Designing a minibinder against a Telluribacter response regulator

Oily side chains are easy to bury, but charged ones give up their water reluctantly and need a well-placed partner in return. The site considered here, on a response regulator from Telluribacter, presents both: a cluster of carboxylates beside a strip of isoleucines, with basic residues around the edges. A binder has to cover the strip without stranding the charges. All structures and outcomes described here come from a prediction model and may not reflect real binding.

The target sequence, possibly a single domain of the protein: MSQAFSLLLTTIYYKIVSNLFISVTFADIYPNIKRKSMRNRTCLLIDDDTEEHEIFTIAMIRLNPFLNCVTLSSGTGAVEKLRNDPGFTPDFIFLDLNMPGMDGKQCLAHLKNIERLQKVPVIVFSTSSNEKDVKDTMNLGSTGYVVKPDSISELVGTLSLIINTPKQVQPHFFFPKSRV

The starting minibinder, 64 residues long: MSQEERREKAQIELLKELKSLRDKMIKGEATEEDEIKFFQLMVVKEKARENDPSMDELVKKYFL

Modelled complex:
């Protein structure tokens, strides 16, 4: 077990590091991963900061590696994709406020004007705990407001609560930054 | 917390999770889900290392 497993991991690791576009490698070794991923929901993050994409992706993998995690780097790009690709309908949208060009409040307003997304939760995901931002985004139609936690472990917990809550009517929620 | 501190903390948490998953796999205690997490997080680790060579010291400390 341990030697065979170690050799398998080394081979897979080398293939992944050598060629980031070898998607067949995962399917060859874990044939159920594609089927499970297609059954699970899609979470979209809109944030111009690629480090925030990394943090969010780590948290989503830890939470449930079968979730489809998609990241987009701009509000304008996100709105354009969502308007022009009706086959792409995320189950949850997490939206940063501070982006160059189209900021998060502008993006939120545009997203809420897309008919098929009107029942899709849009959760603000921001470093700011500013009460005006919370109120403004609630009035623009956000489902909730999350102040970005300092740790991935806290983020996993918060995301788990959001994603695993029933899709019935939800009051607007607010997750402040942890004090610990 | 500065953005640099937030990034470093996230990298440390990533490496600790990878070590925990690897230890489970060596002991024969890992589930299929654990193995899938390990693969996906290893991809994230390698992309992070390519973009931040200072991560090599963290890899030595928390993963190796």
């Amino acid at each position: 077990m341990s030697q065979a497993f170690s050799l398998l991991l080394t081979t897979i690791y080398y293939k992944i590091v050598s060629n980031l576009f070898i998607s067949v490698t995962f399917a060859d070794i874990y044939p159920n991963i594609k089927r499970k991923s297609m059954r699970n929901r899609t979470c979209l993050l809109i944030d111009d900061d690629t480090e925030e994409h990394e943090i969010f992706t780590i948290a989503m993998i830890r939470l449930n590696p079968f979730l489809n995690c998609v990241t987009l780097s701009s509000g304008t790009g996100a709105v354009e994709k969502l308007r022009n690709d009706p086959g792409f309908t995320p189950d949850f949208i997490f939206l940063d406020l501070n982006m160059p060009g189209m900021d998060g409040k502008q993006c939120l307003a545009h997203l809420k004007n897309i008919e098929r997304l009107q029942k899709v939760p849009v959760i603000v995901f921001s470093t700011s705990s500013n009460e005006k931002d919370v109120k403004d985004t609630m009035n623009l139609g956000s489902t909730g407001y999350v102040v970005k936690p300092d740790s991935i472990s806290e983020l996993v917990g918060t995301l788990s609560l959001i994603i695993n809550t029933p899709k019935q009517v939800q009051p607007h929620f607010f997750f402040p930054k942890s004090r610990v | 917390m500065s953005q640099e501190e937030r990034r470093e903390k996230a990298q440390i948490e990533l490496l600790k999770e990878l070590k925990s998953l690897r230890d489970k796999m060596i002991k024969g205690e890992a589930t299929e889900e654990d193995e899938i997490k390990f693969f996906q997080l290893m991809v994230v680790k390698e992309k992070a290392r390519e973009n931040d060579p200072s991560m090599d010291e963290l890899v030595k400390k928390y993963f190796l």

The binder's first helix lay across the target's acidic patch at Asp49, Glu51 and Glu52 and reached its Ile55 and Ile152. The second helix covered the target's Ile58, Ile61, Pro65 and Phe66. Each variant was made from, and compared with, the best design so far, called the reference.

In simulations of the complex, the Met1Leu variant was predicted to bind more favorably than the starting design. Both side chains, at the binder's loose N-terminus, rested against the target's Asp150, so the contacts did not explain the gain. Leu1 was carried forward.

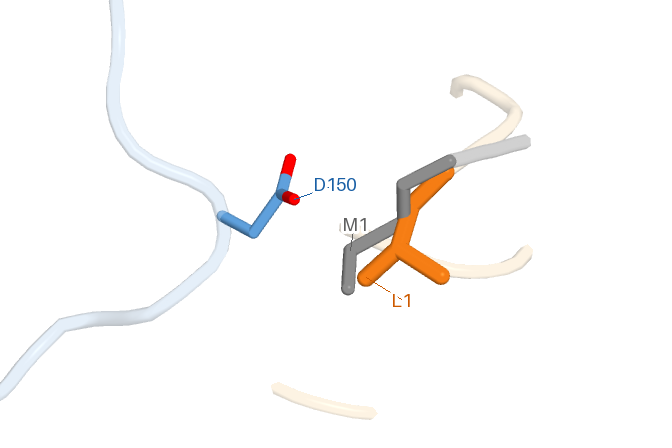
Met1Leu beside the target's Asp150, with the old side chain in gray, the new one in orange and target residues in blue. Each close-up shows one of several predicted models, with close polar atoms joined by dashes; the text goes by what most predictions agree on, which may be fewer bonds.

Met25Phe, Ile36Leu and Lys37Arg, applied together, yielded a much looser predicted binder. The model could no longer place it reliably. Met25 had only grazed the target, whereas Ile36 had sat against its Tyr30, Ile33, Pro65 and Phe66, and Lys37 along its Ile61, Arg62 and Pro65. Even conservative swaps change shape, but this group could not show which one mattered.

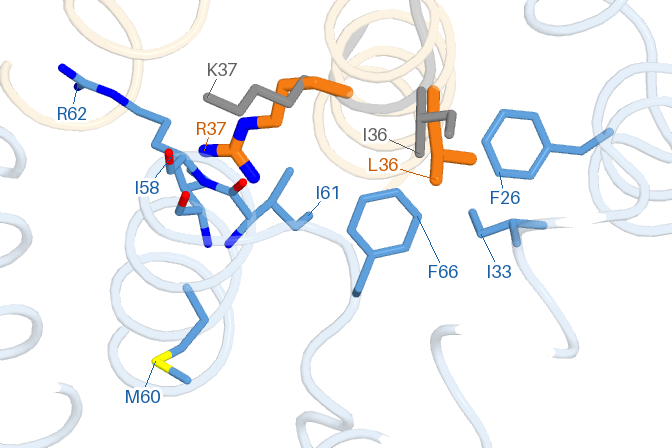
Ile36Leu and Lys37Arg overlaid on the reference pose, near the target's Ile33, Ile61, Arg62 and Phe66.

The Glu13Pro variant was predicted to bind far less strongly, and no trustworthy complex emerged. Glu13, in the first helix, had formed a salt bridge with the target's Arg62 and hydrogen bonds to the backbone of its Ile152 and Ser153. Proline offers neither and lacks the amide hydrogen a helix needs, so it probably harmed both interface and fold.

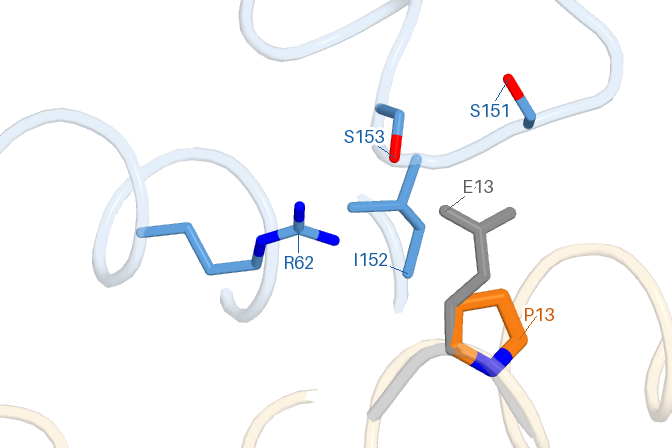
Glu13Pro overlaid on the reference pose, with the target's Arg62, Ser151, Ile152 and Ser153.

In simulations, the variant with Glu17Gly, Val44His and Glu46Lys was computed to bind much less favorably, with an uncertain placement. Glu17 had leaned on the target's Arg62 and Val44 on its Ile58, while Glu46 was peripheral. Glycine loosens helices, and polar histidine is an awkward partner for isoleucine, so either could have contributed.

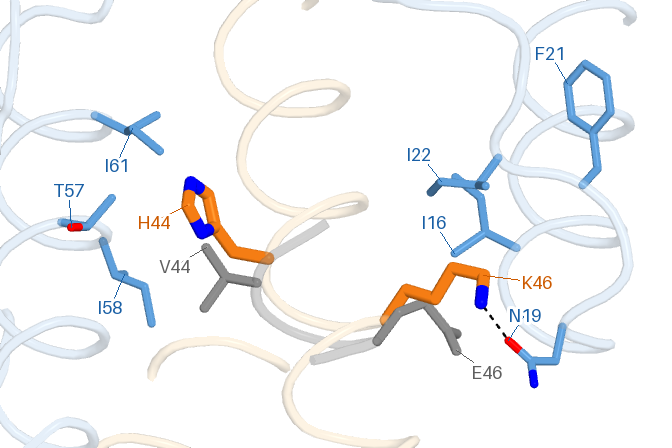
Val44His and Glu46Lys, with target residues including Ile16, Thr57, Ile58 and Ile61.

Ala10Ser, Gln11Tyr and Glu13Tyr together yielded a far looser binder in the model. Ser10 kept alanine's contact with the target's Ile55 but lost Ile152, and position 11 still only brushed the target's Glu54. Tyr13 lay against the target's Ile58 and Ile152 without the glutamate's salt bridge or hydrogen bonds. The binder's Glu17 took over pairing with Arg62, apparently without making up the loss.

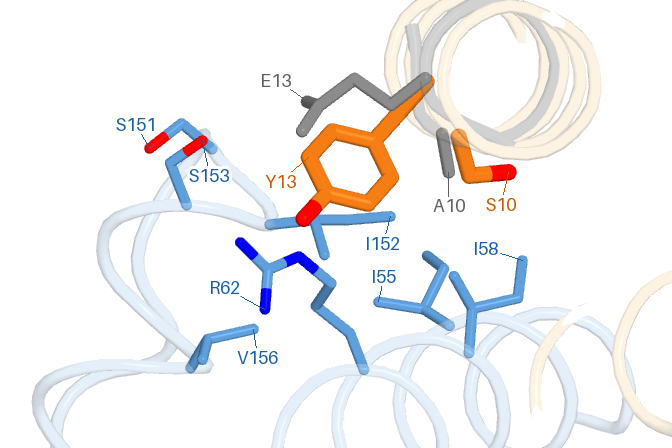
Glu13Tyr and Ala10Ser among the target's Ile55, Ile58, Arg62 and Ile152.

The variant carrying Lys9Met, Glu33Tyr and Leu41Met was expected to bind less strongly. Met9 withdrew from the target's Ser151, Tyr33 added contact with its Phe66, and Met41 traded its Ile58 for Arg62 while staying on Ile61. The binder's Glu13 also lost its hydrogen bonds to the target's backbone. These losses may have outweighed the new aromatic packing.

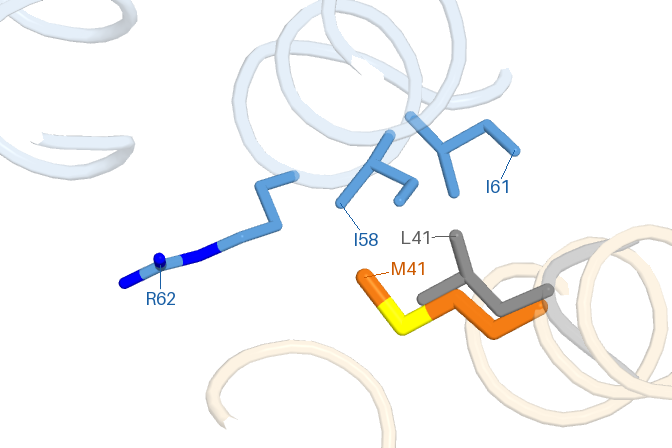
Leu41Met beside the target's Ile58, Ile61 and Arg62.

Simulations predicted that the Gln40Asn variant would bind less favorably than the reference. From the second helix, Gln40 had touched the target's Phe26, Ile61 and Pro65 and hydrogen-bonded to the Pro65 backbone. Asn40 kept only Ile61. Asparagine has the same amide on a stalk one carbon shorter, which suggests that reach mattered here.

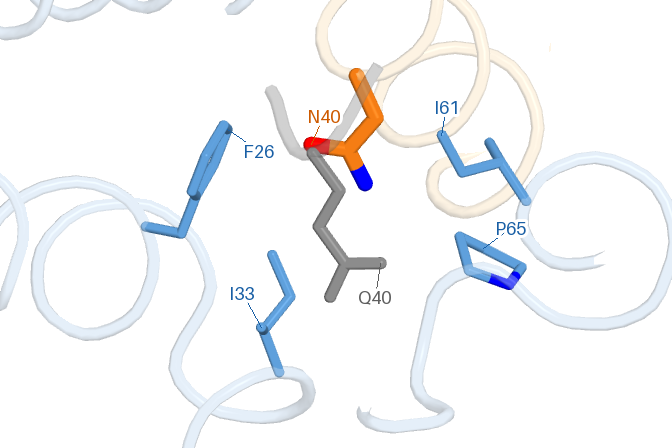
Gln40Asn with the target's Phe26, Ile33, Ile61 and Pro65.

Lys27Phe, Met42Ala and Ala48Gln yielded a much looser predicted binder. Position 27 had no lasting target contact either way. Ala42 settled on the target's Ile16 where methionine had skimmed Val17, and Gln48 gained a hydrogen bond to its Glu54. The binder's Glu32 left the target's Tyr30, but these modest changes did not account for so large a drop.

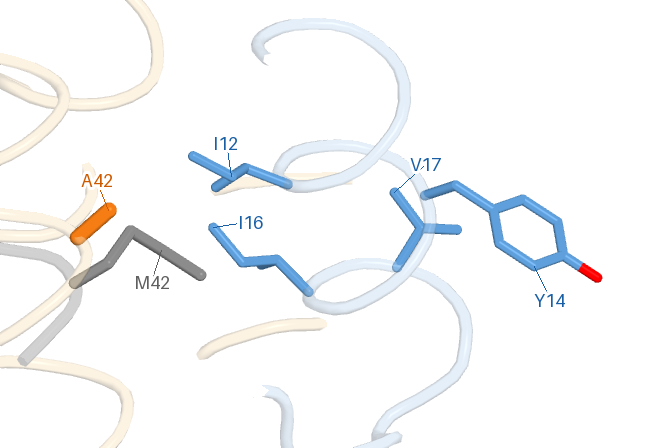
Met42Ala near the target's Ile12, Tyr14, Ile16 and Val17.

The Lys37Glu variant was predicted to bind much less strongly, and the model found no dependable arrangement for it. Lysine's long chain had lain along the target's Ile61, Arg62 and Pro65 and hydrogen-bonded to the Arg62 backbone. Glutamate is shorter and cannot donate that bond, which may have mattered in this background despite the attraction one would expect from a nearby arginine.

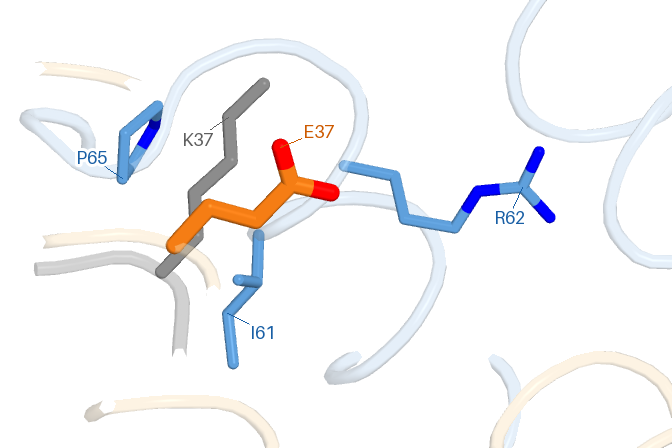
Lys37Glu beside the target's Ile61, Arg62 and Pro65.

In simulations, the variant with Ala10Met, Glu33Arg and Leu41Ala was computed to bind far less favorably. Met10 extended beyond alanine's contacts to the target's Asp150, Ser151 and Leu155, Arg33 stayed on its Pro65, and Ala41 lost its Ile61. The binder shifted, and its Gln3 gave up a hydrogen bond to the target's Asp49. Extra bulk at position 10 may have wedged the helix aside, though the effects could not be separated.

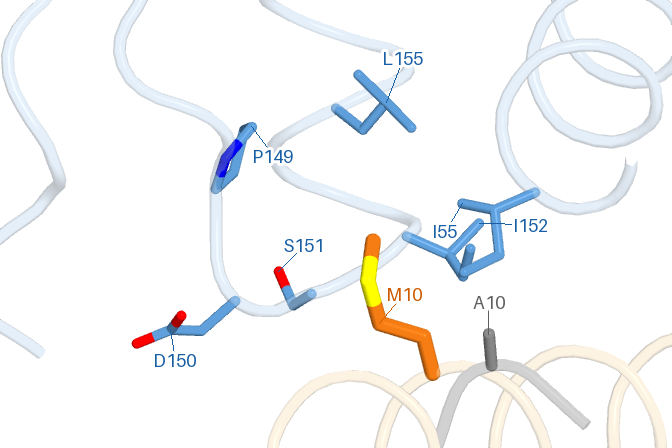
Ala10Met among the target's Ile55, Asp150, Ser151, Ile152 and Leu155.

Arg6Lys yielded a much looser binder in the model. In the first helix, Arg6 had formed a salt bridge with the target's Glu52 and a hydrogen bond to its Pro149 backbone. Lys6 paired with the target's Asp150 instead, close to the like charge of its Lys177. Positive charge alone seemed insufficient, probably because holding Glu52 took arginine's longer reach and broad guanidinium group.

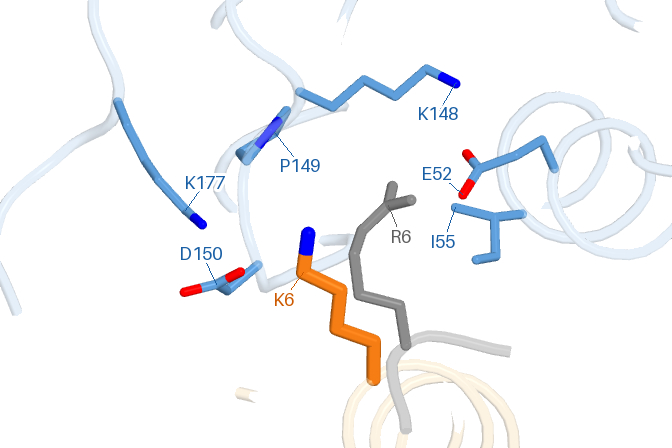
Arg6Lys with the target's Glu52, Pro149, Asp150 and Lys177.

The Lys37Arg variant was expected to bind far less strongly. Arginine retained lysine's contacts with the target's Ile61, Arg62 and Pro65 and even added a hydrogen bond to the Ile61 backbone. Nothing in those contacts explained the drop, but this substitution alone could have been enough to sink the earlier variant that contained it.

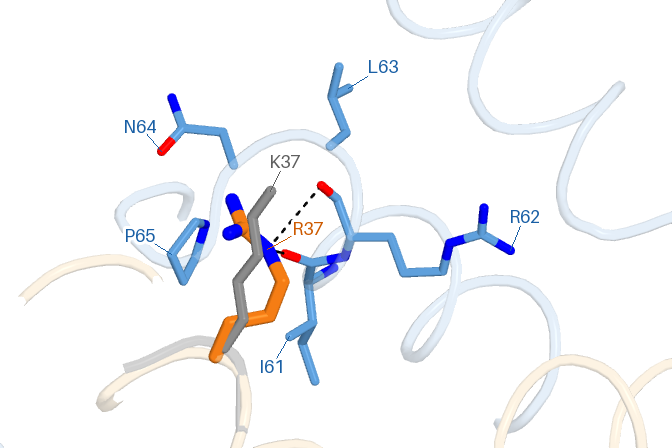
Lys37Arg along the target's Ile61, Arg62, Leu63, Asn64 and Pro65.

In simulations, the variant combining Gln3Ser, Gln11Phe and Lys37Glu was predicted to bind more favorably. Ser3 kept the hydrogen bond to the target's Asp49 and switched another from its Glu52 to Glu51, while the binder's Glu4 also came into contact with Glu51. Phe11 lightly touched the target's Glu54 and Ile58, and Glu37 retained only Pro65. Since Lys37Glu had fared so badly alone, its effect appeared to depend on its companions, perhaps because the short serine let the helix seat differently. All three were carried forward.

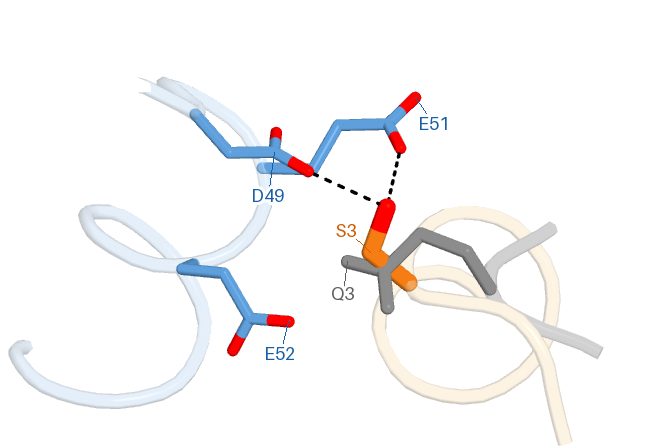
Gln3Ser, with the earlier binder overlaid on the new pose, beside the target's Asp49, Glu51 and Glu52.

Arg6Lys, applied to this new reference, yielded a far looser predicted binder, with no reliable placement. Here Arg6 had already lost its hydrogen bond to the target's Pro149 but still paired with Glu52 and rested on Asp150. That pointed to the Glu52 salt bridge as the feature lysine could not replace in either background.

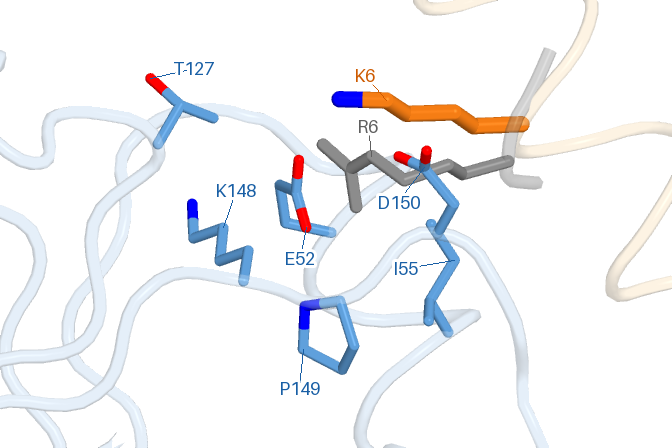
Arg6Lys overlaid on the reference pose, with the target's Glu52, Lys148, Pro149 and Asp150.

The variant with Leu1Phe, Arg7Glu and Ile36Val was predicted to bind much less strongly, and its position on the target was unresolved. Leu1 had touched the target's Asp150, and Ile36 its Ile33, Pro65 and Phe66. Arg7 had lain across the target's Glu51 and Ile55 and formed a salt bridge with Glu54. Putting a carboxylate among those glutamates was the likeliest cause, though it was not tested alone.

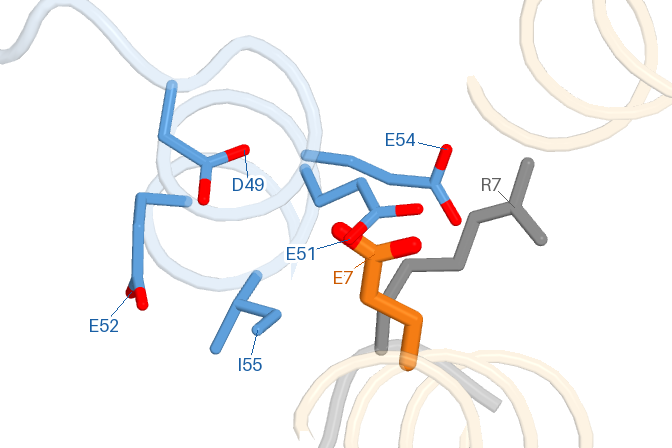
Arg7Glu overlaid on the reference pose, facing the target's Asp49, Glu51, Glu52, Glu54 and Ile55.

Simulations predicted that the Leu1Met variant would bind about as favorably as the reference. Methionine touched the target's Asp150 just as leucine had, so leucine's early advantage did not seem to extend to this background. Leu1 stayed.

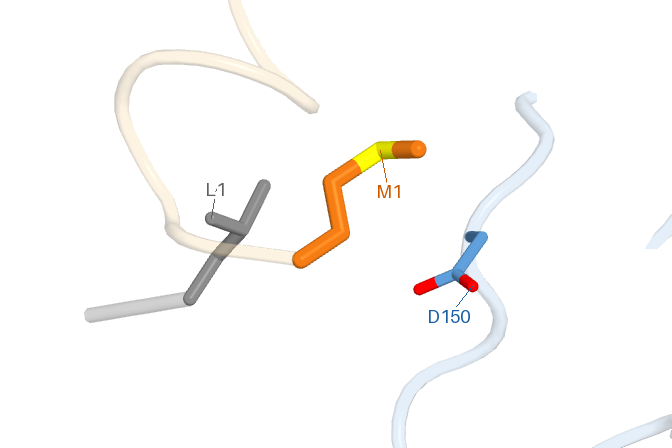
Leu1Met beside the target's Asp150.

Glu4Lys, Val43Lys and Val59Ile together yielded a tighter predicted binder. Lys4 kept the packing and the backbone hydrogen bond with the target's Glu51 while removing a close pairing of negative charges. Positions 43 and 59, in the second and third helices, made no lasting target contact before or after. The binder shifted, its Glu33 gaining a salt bridge with the target's Arg35 and its Phe39 leaving the target's Leu9 and Tyr30. Relief of repulsion was a plausible but unisolated explanation, and all three substitutions were kept.

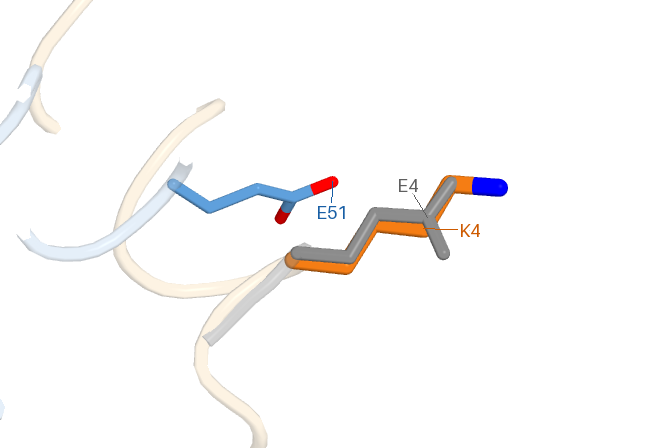
Glu4Lys beside the target's Glu51.

The Ser3Tyr variant was expected to bind far less strongly. Tyrosine packed against the target's Glu52 and Thr127 but lost the hydrogen bond to Asp49 that both serine and glutamine had made. The binder's Lys4 also came away from the target's Glu51, suggesting that the ring was too bulky for this corner.

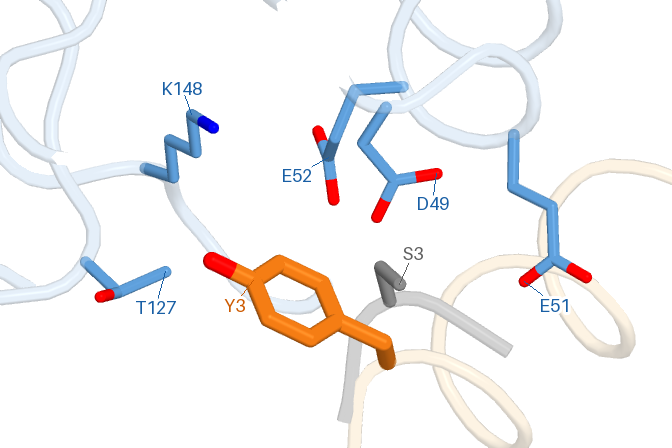
Ser3Tyr among the target's Asp49, Glu51, Glu52, Thr127 and Lys148.

The best design overall carried Met1Leu, Gln3Ser, Glu4Lys, Gln11Phe, Lys37Glu, Val43Lys and Val59Ile. It was predicted to bind far more favorably than the starting design, with a confidently modelled interface.

Its sequence: LSSKERREKAFIELLKELKSLRDKMIKGEATEEDEIEFFQLMKVKEKARENDPSMDELIKKYFL

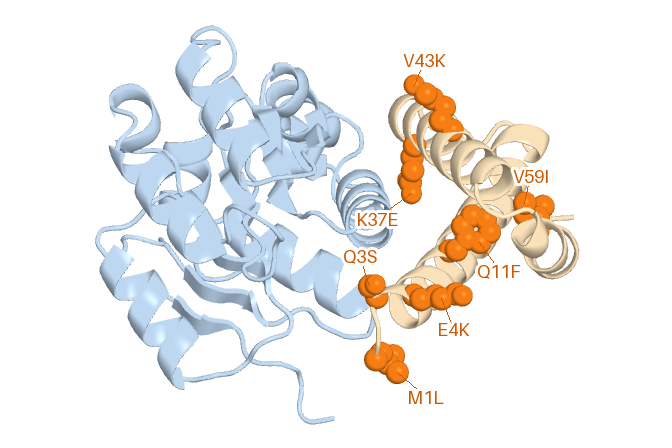
The final complex, with the target in pale blue, the binder in pale orange and side chains that differ from the start as orange spheres.

Against this target's acidic patch, the predictions favored a compact hydrogen-bonding side chain at binder position 3 for Asp49, and arginine specifically at position 6 for Glu52. Along the second helix, they favored glutamine at position 40, long enough to reach the target's Pro65 backbone. Evidence from grouped substitutions also supported positive charge at binder positions 4 and 7, facing Glu51 and Glu54, and a small alanine at 10 against Ile152. Beside it, Glu13 was never replaced with benefit. The binder's hydrophobic Leu14, Ile36, Leu41 and Val44 covered the target's Ile58, Ile61 and Phe66, while its Glu32 and Glu33 paired with the target's Lys36 and Arg35.

The predictions disfavored bulk at binder position 3, lysine at 6, proline at 13, a shorter amide at 40 and, less certainly, carboxylates facing the acidic patch. Position 37 called for caution, since arginine fared poorly and glutamate was accepted only alongside other substitutions.